The binder covers a largely helical surface of a MarR family transcriptional regulator from Enterococcaceae, where nonpolar patches lie among lysines, arginines and neighbouring loops.

Target sequence: MADEQKDLGYEIRELAILFGRRIKKEACKRKIKKLMGPQAMVLNFIYYNPEKIIYQKDIEKELSIRKSTASQLLDRMEANGYVHRIVSNKDKRLKQIILTKKALEQKQAINEMTKQIEKELMKDLSAEEVDAFLKTVNKIKNNLN

The starting design, a 63-residue minibinder: SEKGLTDDEVKQKFYQYDDAEDQAKFLTRVFAARNPGASKKQIADFYELAEALTILFDYAYAQ

Predicted starting complex, target first:
């Protein structure tokens, strides 16, 4: 019991660990744990840019990874049925990356987990408590800049 | 195999693992390889934090 009750750094570390444990638990329970890493990053990038034609080079830039790394990631996503690589109408030398129906279903499962976790974080918290917490967090963030 | 990896190679290999636990296990192997004098406790402490941080990293991008 060595820590002072006002050790903010300790509490931040503890929250991060507890939050990570809950995310892991929910992802395992919902059988989406393997969809929370790099494949989810690519899925989200395409999902949130519906008006943009996405090529492998865009993924390389978004994740800041090498061409071979992006190619291997996309190979795994295609093997898992999350993307199709099709010849682009704009540039026949390039393959456009598009999401499958299966990927969209997995995105919805992730969104449902996120909503549940947010609900659990806010359990027994008033709107005033949440607002005060967010204001305090912003002040701490500014002190760390 | 993790011995002698550059930081860039570590980054590229990090993206070869599809979940936070495997990512954290990989990073812990790199840590152990770069710090041969690290105790079992230091390695375990590193893994605990690495797992939490990779889960949060992946979670932020899954939104």
């Amino acid at each position: 019991m060595a820590d002072e009750q006002k050790d903010l750094g300790y509490e931040i570390r503890e929250l991060a660990i507890l939050f990570g444990r809950r995310i892991k638990k929910e992802a395992c329970k919902r059988k989406i744990k393997k969809l929370m890493g790099p494949q989810a990053m690519v899925l989200n990038f395409i999902y949130y840019n519906p008006e943009k034609i996405i090529y492998q080079k865009d993924i390389e830039k978004e994740l800041s990874i090498r061409k071979s790394t992006a190619s291997q990631l996309l190979d795994r996503m295609e093997a898992n049925g999350y993307v199709h690589r099709i010849v682009s109408n704009k540039d026949k030398r390039l393959k456009q990356i598009i999401l499958t129906k299966k990927a969209l279903e997995q995105k919805q499962a992730i969104n449902e987990m996120t909503k549940q976790i947010e609900k659990e974080l806010m359990k027994d918290l008033s709107a005033e408590e949440v607002d005060a917490f967010l204001k305090t967090v912003n002040k701490i963030k500014n002190n760390l800049n | 195999s993790e011995k002698g990896l550059t930081d860039d190679e570590v980054k590229q290999k990090f993206y070869q693992y599809d979940d936070a636990e495997d990512q954290a296990k990989f990073l812990t192997r790199v840590f152990a390889a770069r710090n041969p004098g690290a105790s079992k406790k230091q390695i375990a402490d590193f893994y605990e934090l690495a797992e939490a941080l990779t889960i949060l990293f992946d979670y932020a991008y899954a939104q």

All structures and binding effects here are predicted by computation, and none is an experimental finding. Each variant mutates the binder and is compared with the baseline, the best design up to that point.

## Variant 1

With tryptophan in place of Glu21 and asparagine in place of Tyr59, Tyr61 and Gln63, does the binder retain less affinity?

Yes, it is predicted to retain less. Position 21 loses salt bridges to target Lys24 and Lys33. Asn59 hydrogen-bonds to target Thr114 but gives up tyrosine's packing against Phe19, Ile23, Met36 and Met113, probably a poor trade on a nonpolar patch.

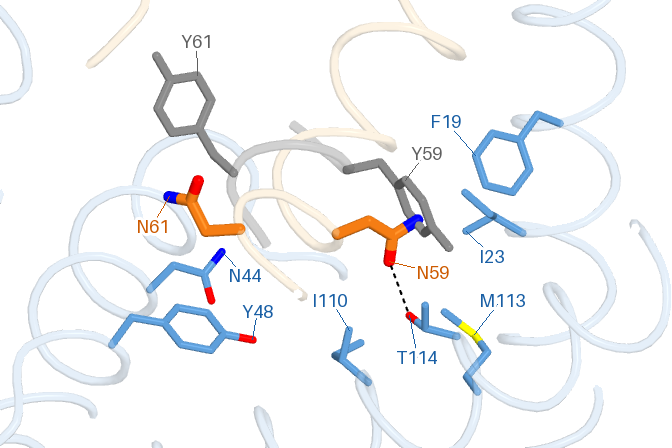
Asparagine in place of Tyr59 and Tyr61, near target Phe19, Ile23 and Tyr48, with old side chains gray, new ones orange and target residues blue. These views use one predicted model apiece and draw its polar contacts as dashes; the text counts only contacts that most of the models share.

## Variant 2

Would you expect glutamine in place of Asp18, aspartate in place of Glu21, leucine in place of Glu51 and proline in place of Ile55 to destabilise the complex?

Yes, the modelled complex is destabilised. Asp21 keeps its salt bridges, but those from positions 18 and 51 to target Arg76 and Lys24 disappear. Proline may also distort the binder's third helix.

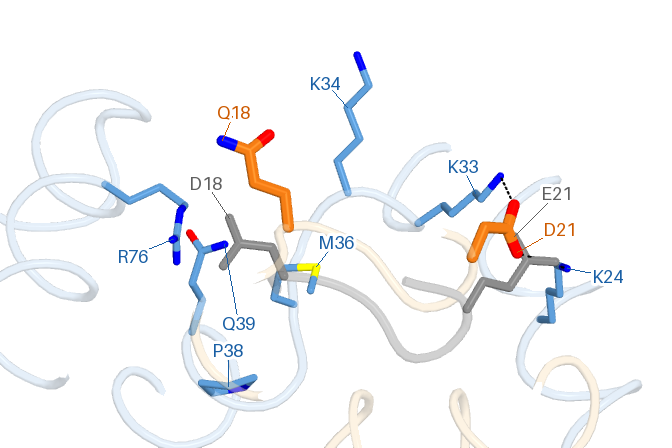
Glutamine in place of Asp18 and aspartate in place of Glu21, near target Lys24, Lys33 and Arg76.

## Variant 3

True or false: glycine in place of Lys11 and Gln23, lysine in place of Glu21 and isoleucine in place of Ala62 would boost affinity?

False; predicted affinity drops sharply. Gly11 loses the hydrogen bond to target Ser64, and Lys21 leaves target Lys24 and Lys33, plausibly through charge repulsion. Ile62 finds new packing against target Ile110 and Thr114.

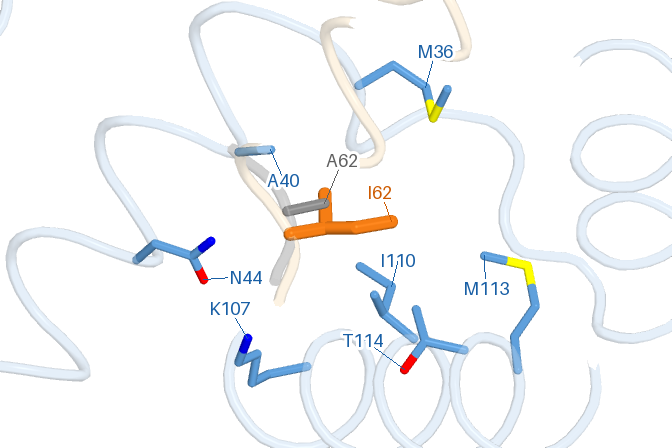
Isoleucine in place of Ala62, near target Lys107, Ile110 and Thr114.

## Variant 4

Is binding raised, lowered or preserved by arginine in place of Tyr15 and Tyr59, leucine in place of Glu48 and phenylalanine in place of Tyr61?

Predicted binding is greatly lowered. The binder cannot be placed reliably, so its new contacts are unknown. Tyr15 and Tyr59 cover nonpolar patches in the baseline, where arginine probably fits poorly, and leucine cannot reproduce Glu48's salt bridges to target Arg13 and Arg21.

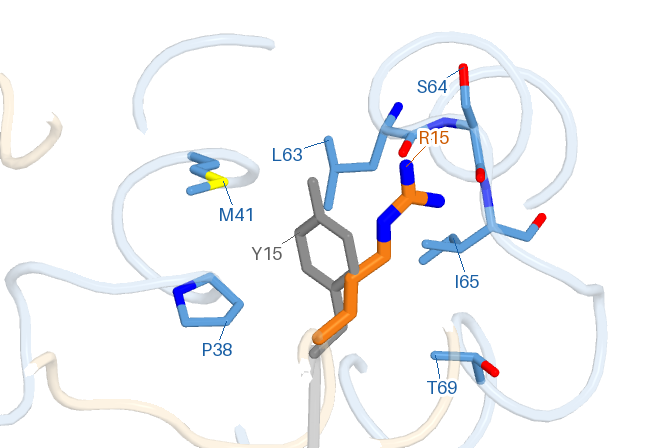
Arginine in place of Tyr15, overlaid on the baseline's pose near target Pro38, Met41, Leu63 and Ile65.

## Variant 5

How would you characterise the effect of tryptophan in place of Gln12, tyrosine in place of Gln16, threonine in place of Ile55 and serine in place of Gln63?

Unfavourable: predicted binding suffers. Hydrogen bonds from the binder's first helix to target Ser64, Arg66, Thr69 and Gln72 vanish, suggesting that bulky rings disrupt this polar network. New contacts from Asp18 to target Lys34 and Met36 apparently fail to compensate.

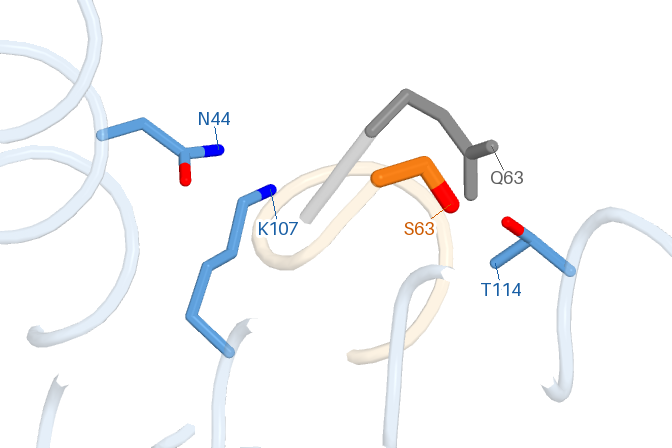
Serine in place of Gln63, near target Asn44, Lys107 and Thr114.

## Variant 6

Does the variant with tyrosine in place of Asp58 retain less affinity than the baseline?

No, it is predicted to hold more, and it becomes the baseline. Aspartate touches target Met36 and Gly37, whereas tyrosine also reaches Pro38 and Met41. A ring probably suits this nonpolar surface better than a charge, which is costly to remove from water. Binder Ala20 also gains a backbone hydrogen bond with target Met36.

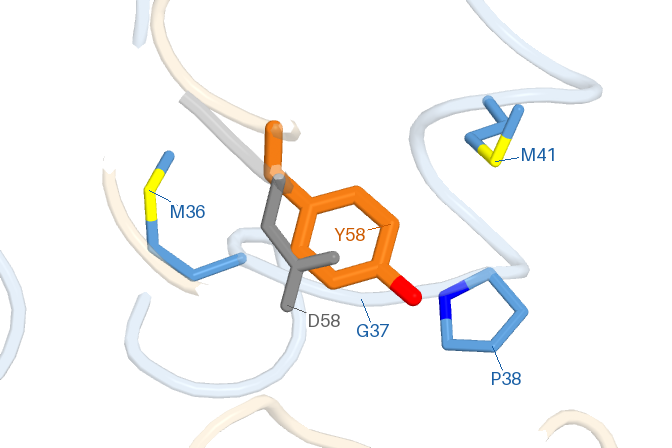
Tyrosine in place of Asp58, near target Met36, Gly37, Pro38 and Met41.

## Variant 7

Would you expect tryptophan in place of Glu21, phenylalanine in place of Leu49 and leucine in place of Ile55 and Tyr58 to destabilise the complex?

Yes, destabilisation is predicted. Leu58 falls short of target Pro38, and binder positions 19 and 21 both lose salt bridges to target Lys33. These losses may outweigh the added packing around target Met36.

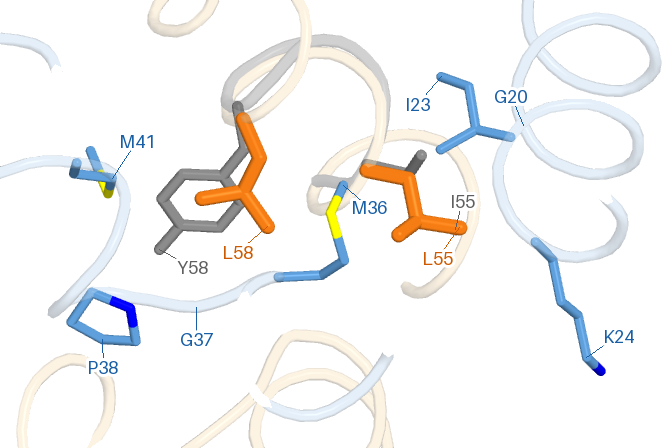
Leucine in place of Ile55 and Tyr58, near target Ile23, Met36 and Pro38.

## Variant 8

True or false: phenylalanine in place of Tyr15 would boost affinity?

False; predicted affinity stays about level, and the baseline stands. Either ring rests against target Pro38, Met41, Leu63 and Ile65, and the hydrogen bond to target Arg76 uses the binder's backbone. The hydroxyl therefore seems dispensable.

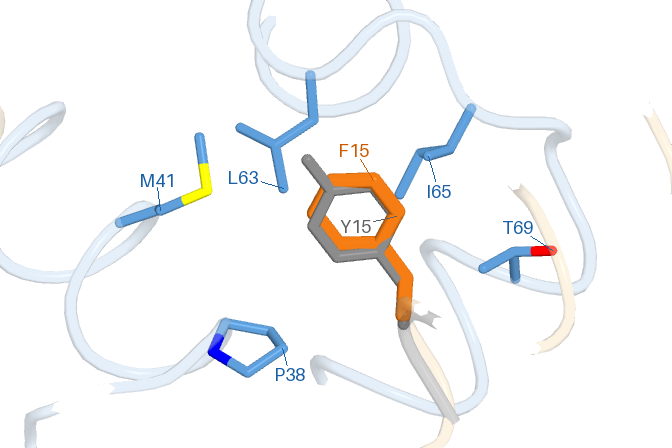
Phenylalanine in place of Tyr15, near target Pro38, Met41, Leu63 and Ile65.

## Variant 9

Is binding raised, lowered or preserved by arginine in place of Glu9, isoleucine in place of Gln16, asparagine in place of Tyr59 and lysine in place of Gln63?

Computed binding falls steeply. Asn59 abandons target Phe19 and Ile23 for Leu35 and Met36, while Ile16 loses the hydrogen bond to target Gln72. Both may contribute. Position 9 makes no lasting contact before or after.

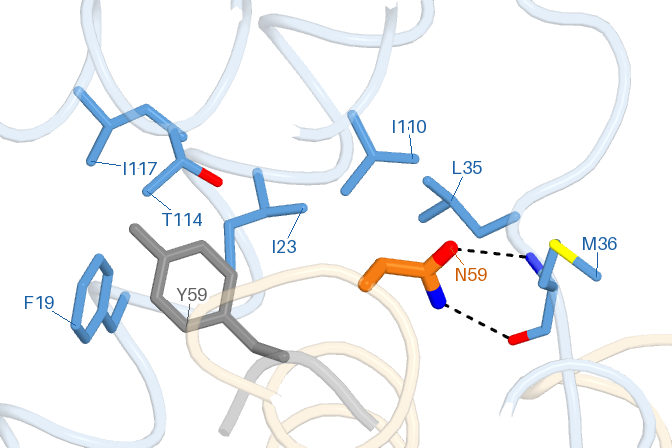
Asparagine in place of Tyr59, near target Phe19, Ile23, Leu35 and Met36.

## Variant 10

What is the effect of methionine in place of Gln16, asparagine in place of Leu56, glycine in place of Tyr59 and isoleucine in place of Ala62?

Strongly unfavourable: predicted binding suffers badly. Glycine removes the ring covering target Phe19 and Ile23, and Asn56 sets a polar group against that same phenylalanine, probably weakening the hydrophobic contact further. Position 62 also loses backbone hydrogen bonds to target Tyr48 and Lys107.

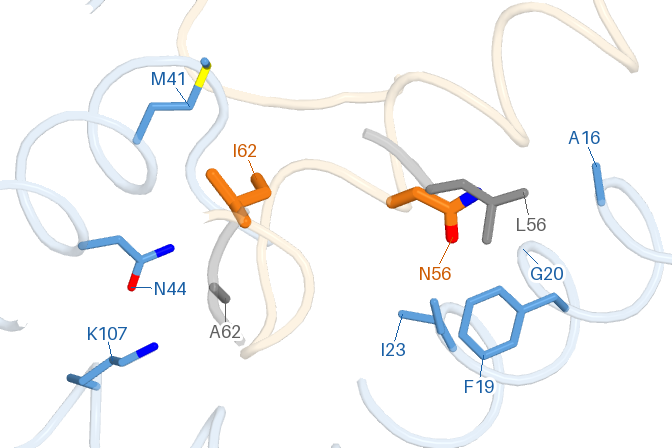
Isoleucine in place of Ala62 and asparagine in place of Leu56, near target Ala16, Phe19 and Asn44.

## Variant 11

With phenylalanine in place of Thr54, Tyr58 and Ala62, and arginine in place of Gln63, does the binder retain less affinity?

Yes, it is expected to retain less. Phe58 keeps tyrosine's contacts, and position 54 stays off the target. Phe62 gains packing and Arg63 pairs with target Glu118, but lost hydrogen bonds from binder positions 61 and 62 may cost more.

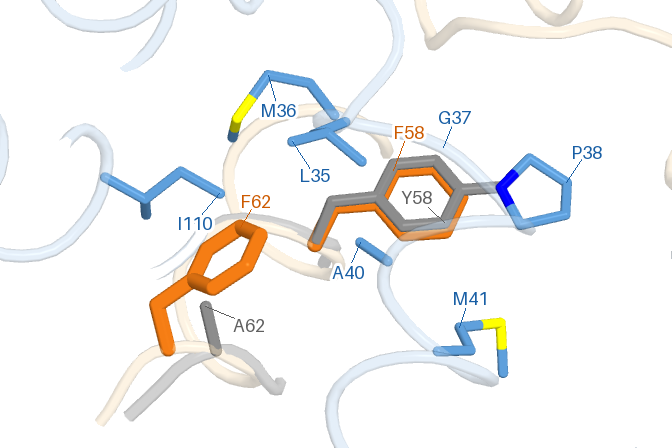
Phenylalanine in place of Ala62 and Tyr58, near target Met36, Ala40 and Ile110.

## Variant 12

Would you expect aspartate in place of Lys3 to destabilise the complex?

No, predicted stability stays about the same, and the mutation is not adopted here. Neither side chain in this binder loop holds a contact with the target, which probably explains why reversing the charge matters little.

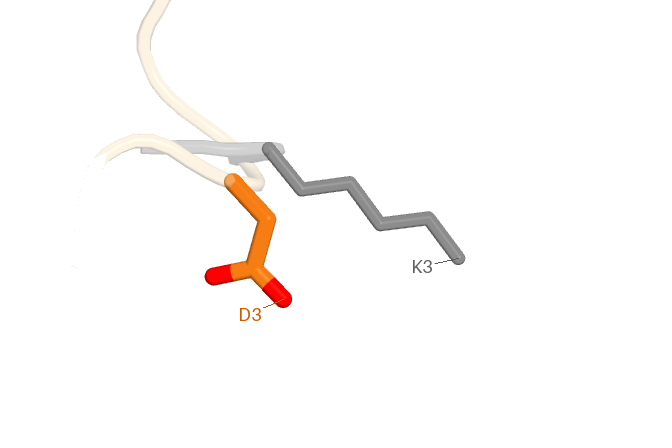
Aspartate in place of Lys3, with no target residue nearby.

## Variant 13

True or false: arginine in place of Lys11, tryptophan in place of Asp45, valine in place of Glu51 and tyrosine in place of Ala62 would boost affinity?

False; predicted affinity goes down. Trp45 leans on target Arg13, and Tyr62 on target Met36, Ala40, Asn44 and Ile110. That packing may not repay the loss of Glu51's salt bridge to target Lys24 and Ala62's backbone hydrogen bonds.

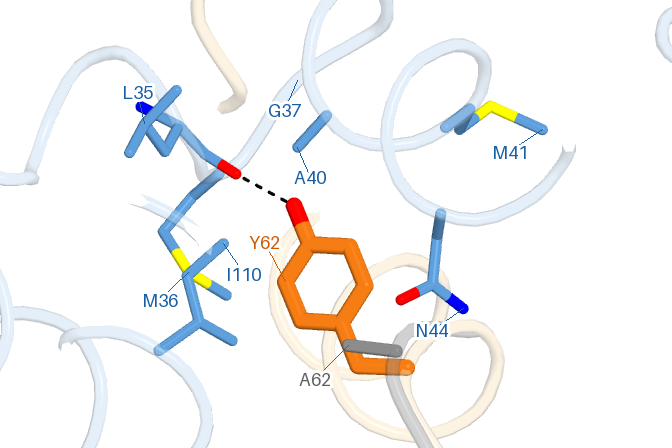
Tyrosine in place of Ala62, near target Met36, Ala40, Asn44 and Ile110.

## Variant 14

Is binding raised, lowered or preserved by aspartate in place of Lys3, phenylalanine in place of Tyr15 and Tyr47, and isoleucine in place of Thr54?

Predicted binding is raised, and all four mutations enter the baseline. The contacts explain little: Phe15 keeps its partners and the other three positions stay off the target, although binder Tyr59 gains target Ile117. Since the mutations at 3 and 15 are neutral alone, the benefit may come from Phe47, Ile54 or the combination, perhaps by steadying the binder's fold.

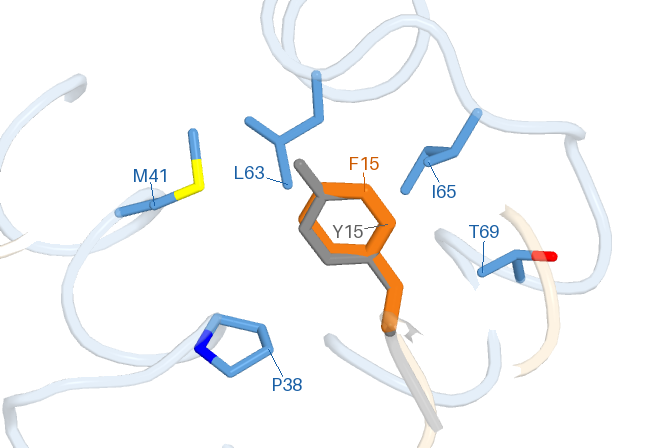
Phenylalanine in place of Tyr15, beside target Pro38, Met41, Leu63 and Ile65.

## Variant 15

How would you characterise the effect of serine in place of Ala52?

Neutral: modelled binding is essentially unaltered, so alanine stays. Both small residues sit against target Ile17. Serine adds a hydrogen bond to that residue's backbone, which may only offset the cost of burying a hydroxyl.

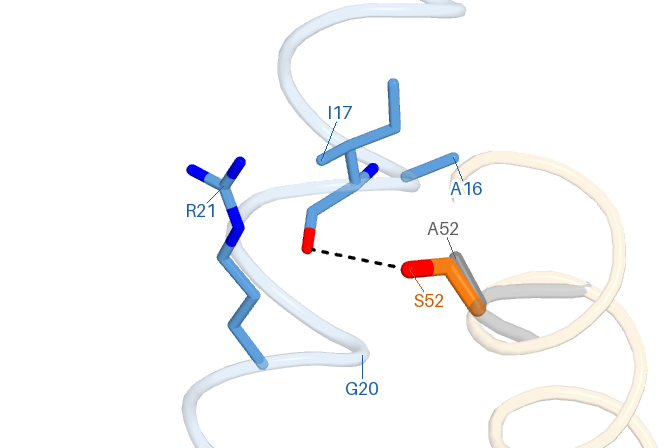
Serine in place of Ala52, near target Ala16, Ile17 and Gly20.

## Variant 16

Does the binder retain less affinity with glutamine in place of Glu21, arginine in place of Glu48, phenylalanine in place of Ala52 and tryptophan in place of Tyr61?

Yes, it is predicted to retain far less. Salt bridges to target Arg21, Lys24 and Lys33 disappear. Phe52 takes over contacts with target Ala16 and Gly20 from binder Leu56 and Ile55, suggesting that its bulk wedges the helices apart.

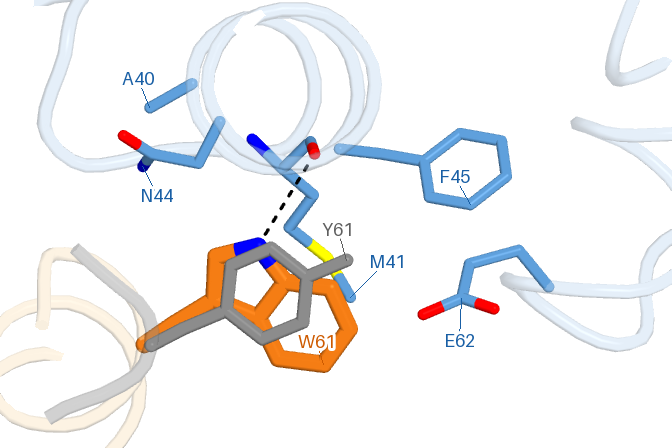
Tryptophan in place of Tyr61, near target Met41, Asn44 and Glu62.

## Variant 17

Would you expect lysine in place of Tyr17 to destabilise the complex?

No, computed stability is about the same, and the baseline is kept. Both residues merely graze target Pro38 and Arg76, so this binder loop position probably contributes little.

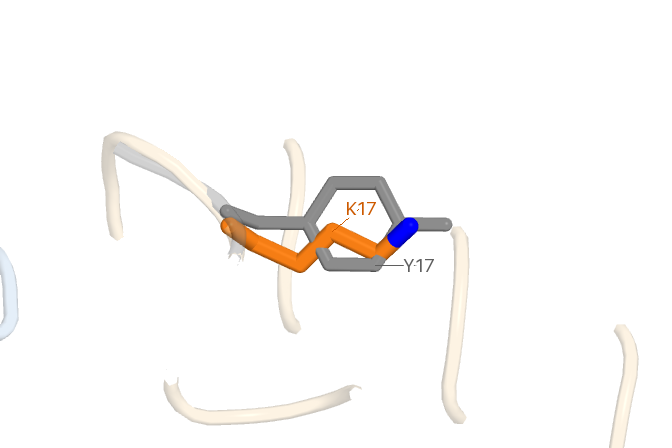
Lysine in place of Tyr17, with no target residue close enough to show.

## What the target wants

The best design overall is variant 14, predicted to bind far better than the start. It carries Tyr58 from variant 6, plus Asp3, Phe15, Phe47 and Ile54.

Its sequence: SEDGLTDDEVKQKFFQYDDAEDQAKFLTRVFAARNPGASKKQIADFFELAEALIILFYYAYAQ

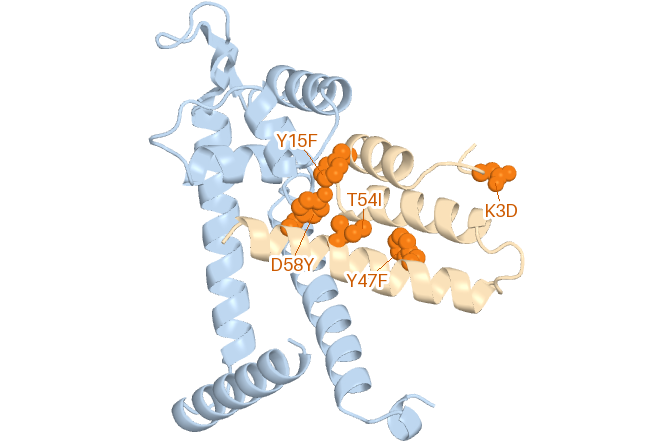
The final complex, with the target pale blue, the binder pale orange and side chains that differ from the start as orange spheres.

The predictions favour aromatic rings at binder positions 15 and 58, around target Pro38 and Met41; tyrosine at 58 is the only mutation shown to help alone. They also favour keeping binder Ile55, Leu56 and Tyr59 over the patch around target Phe19 and Ile23, Tyr61 against target Met41, and small residues at binder positions 52 and 62.

Around this core, they favour acidic binder residues at 18, 21, 48 and 51 facing the target's lysines and arginines, and hydrogen-bonding side chains at 11, 12 and 16. They argue against small or strongly polar replacements for Tyr59, bulk at 52 or 62, proline in the third helix, and removing or reversing those acidic charges. These cautions are inferences, since each comes from variants carrying several mutations at once.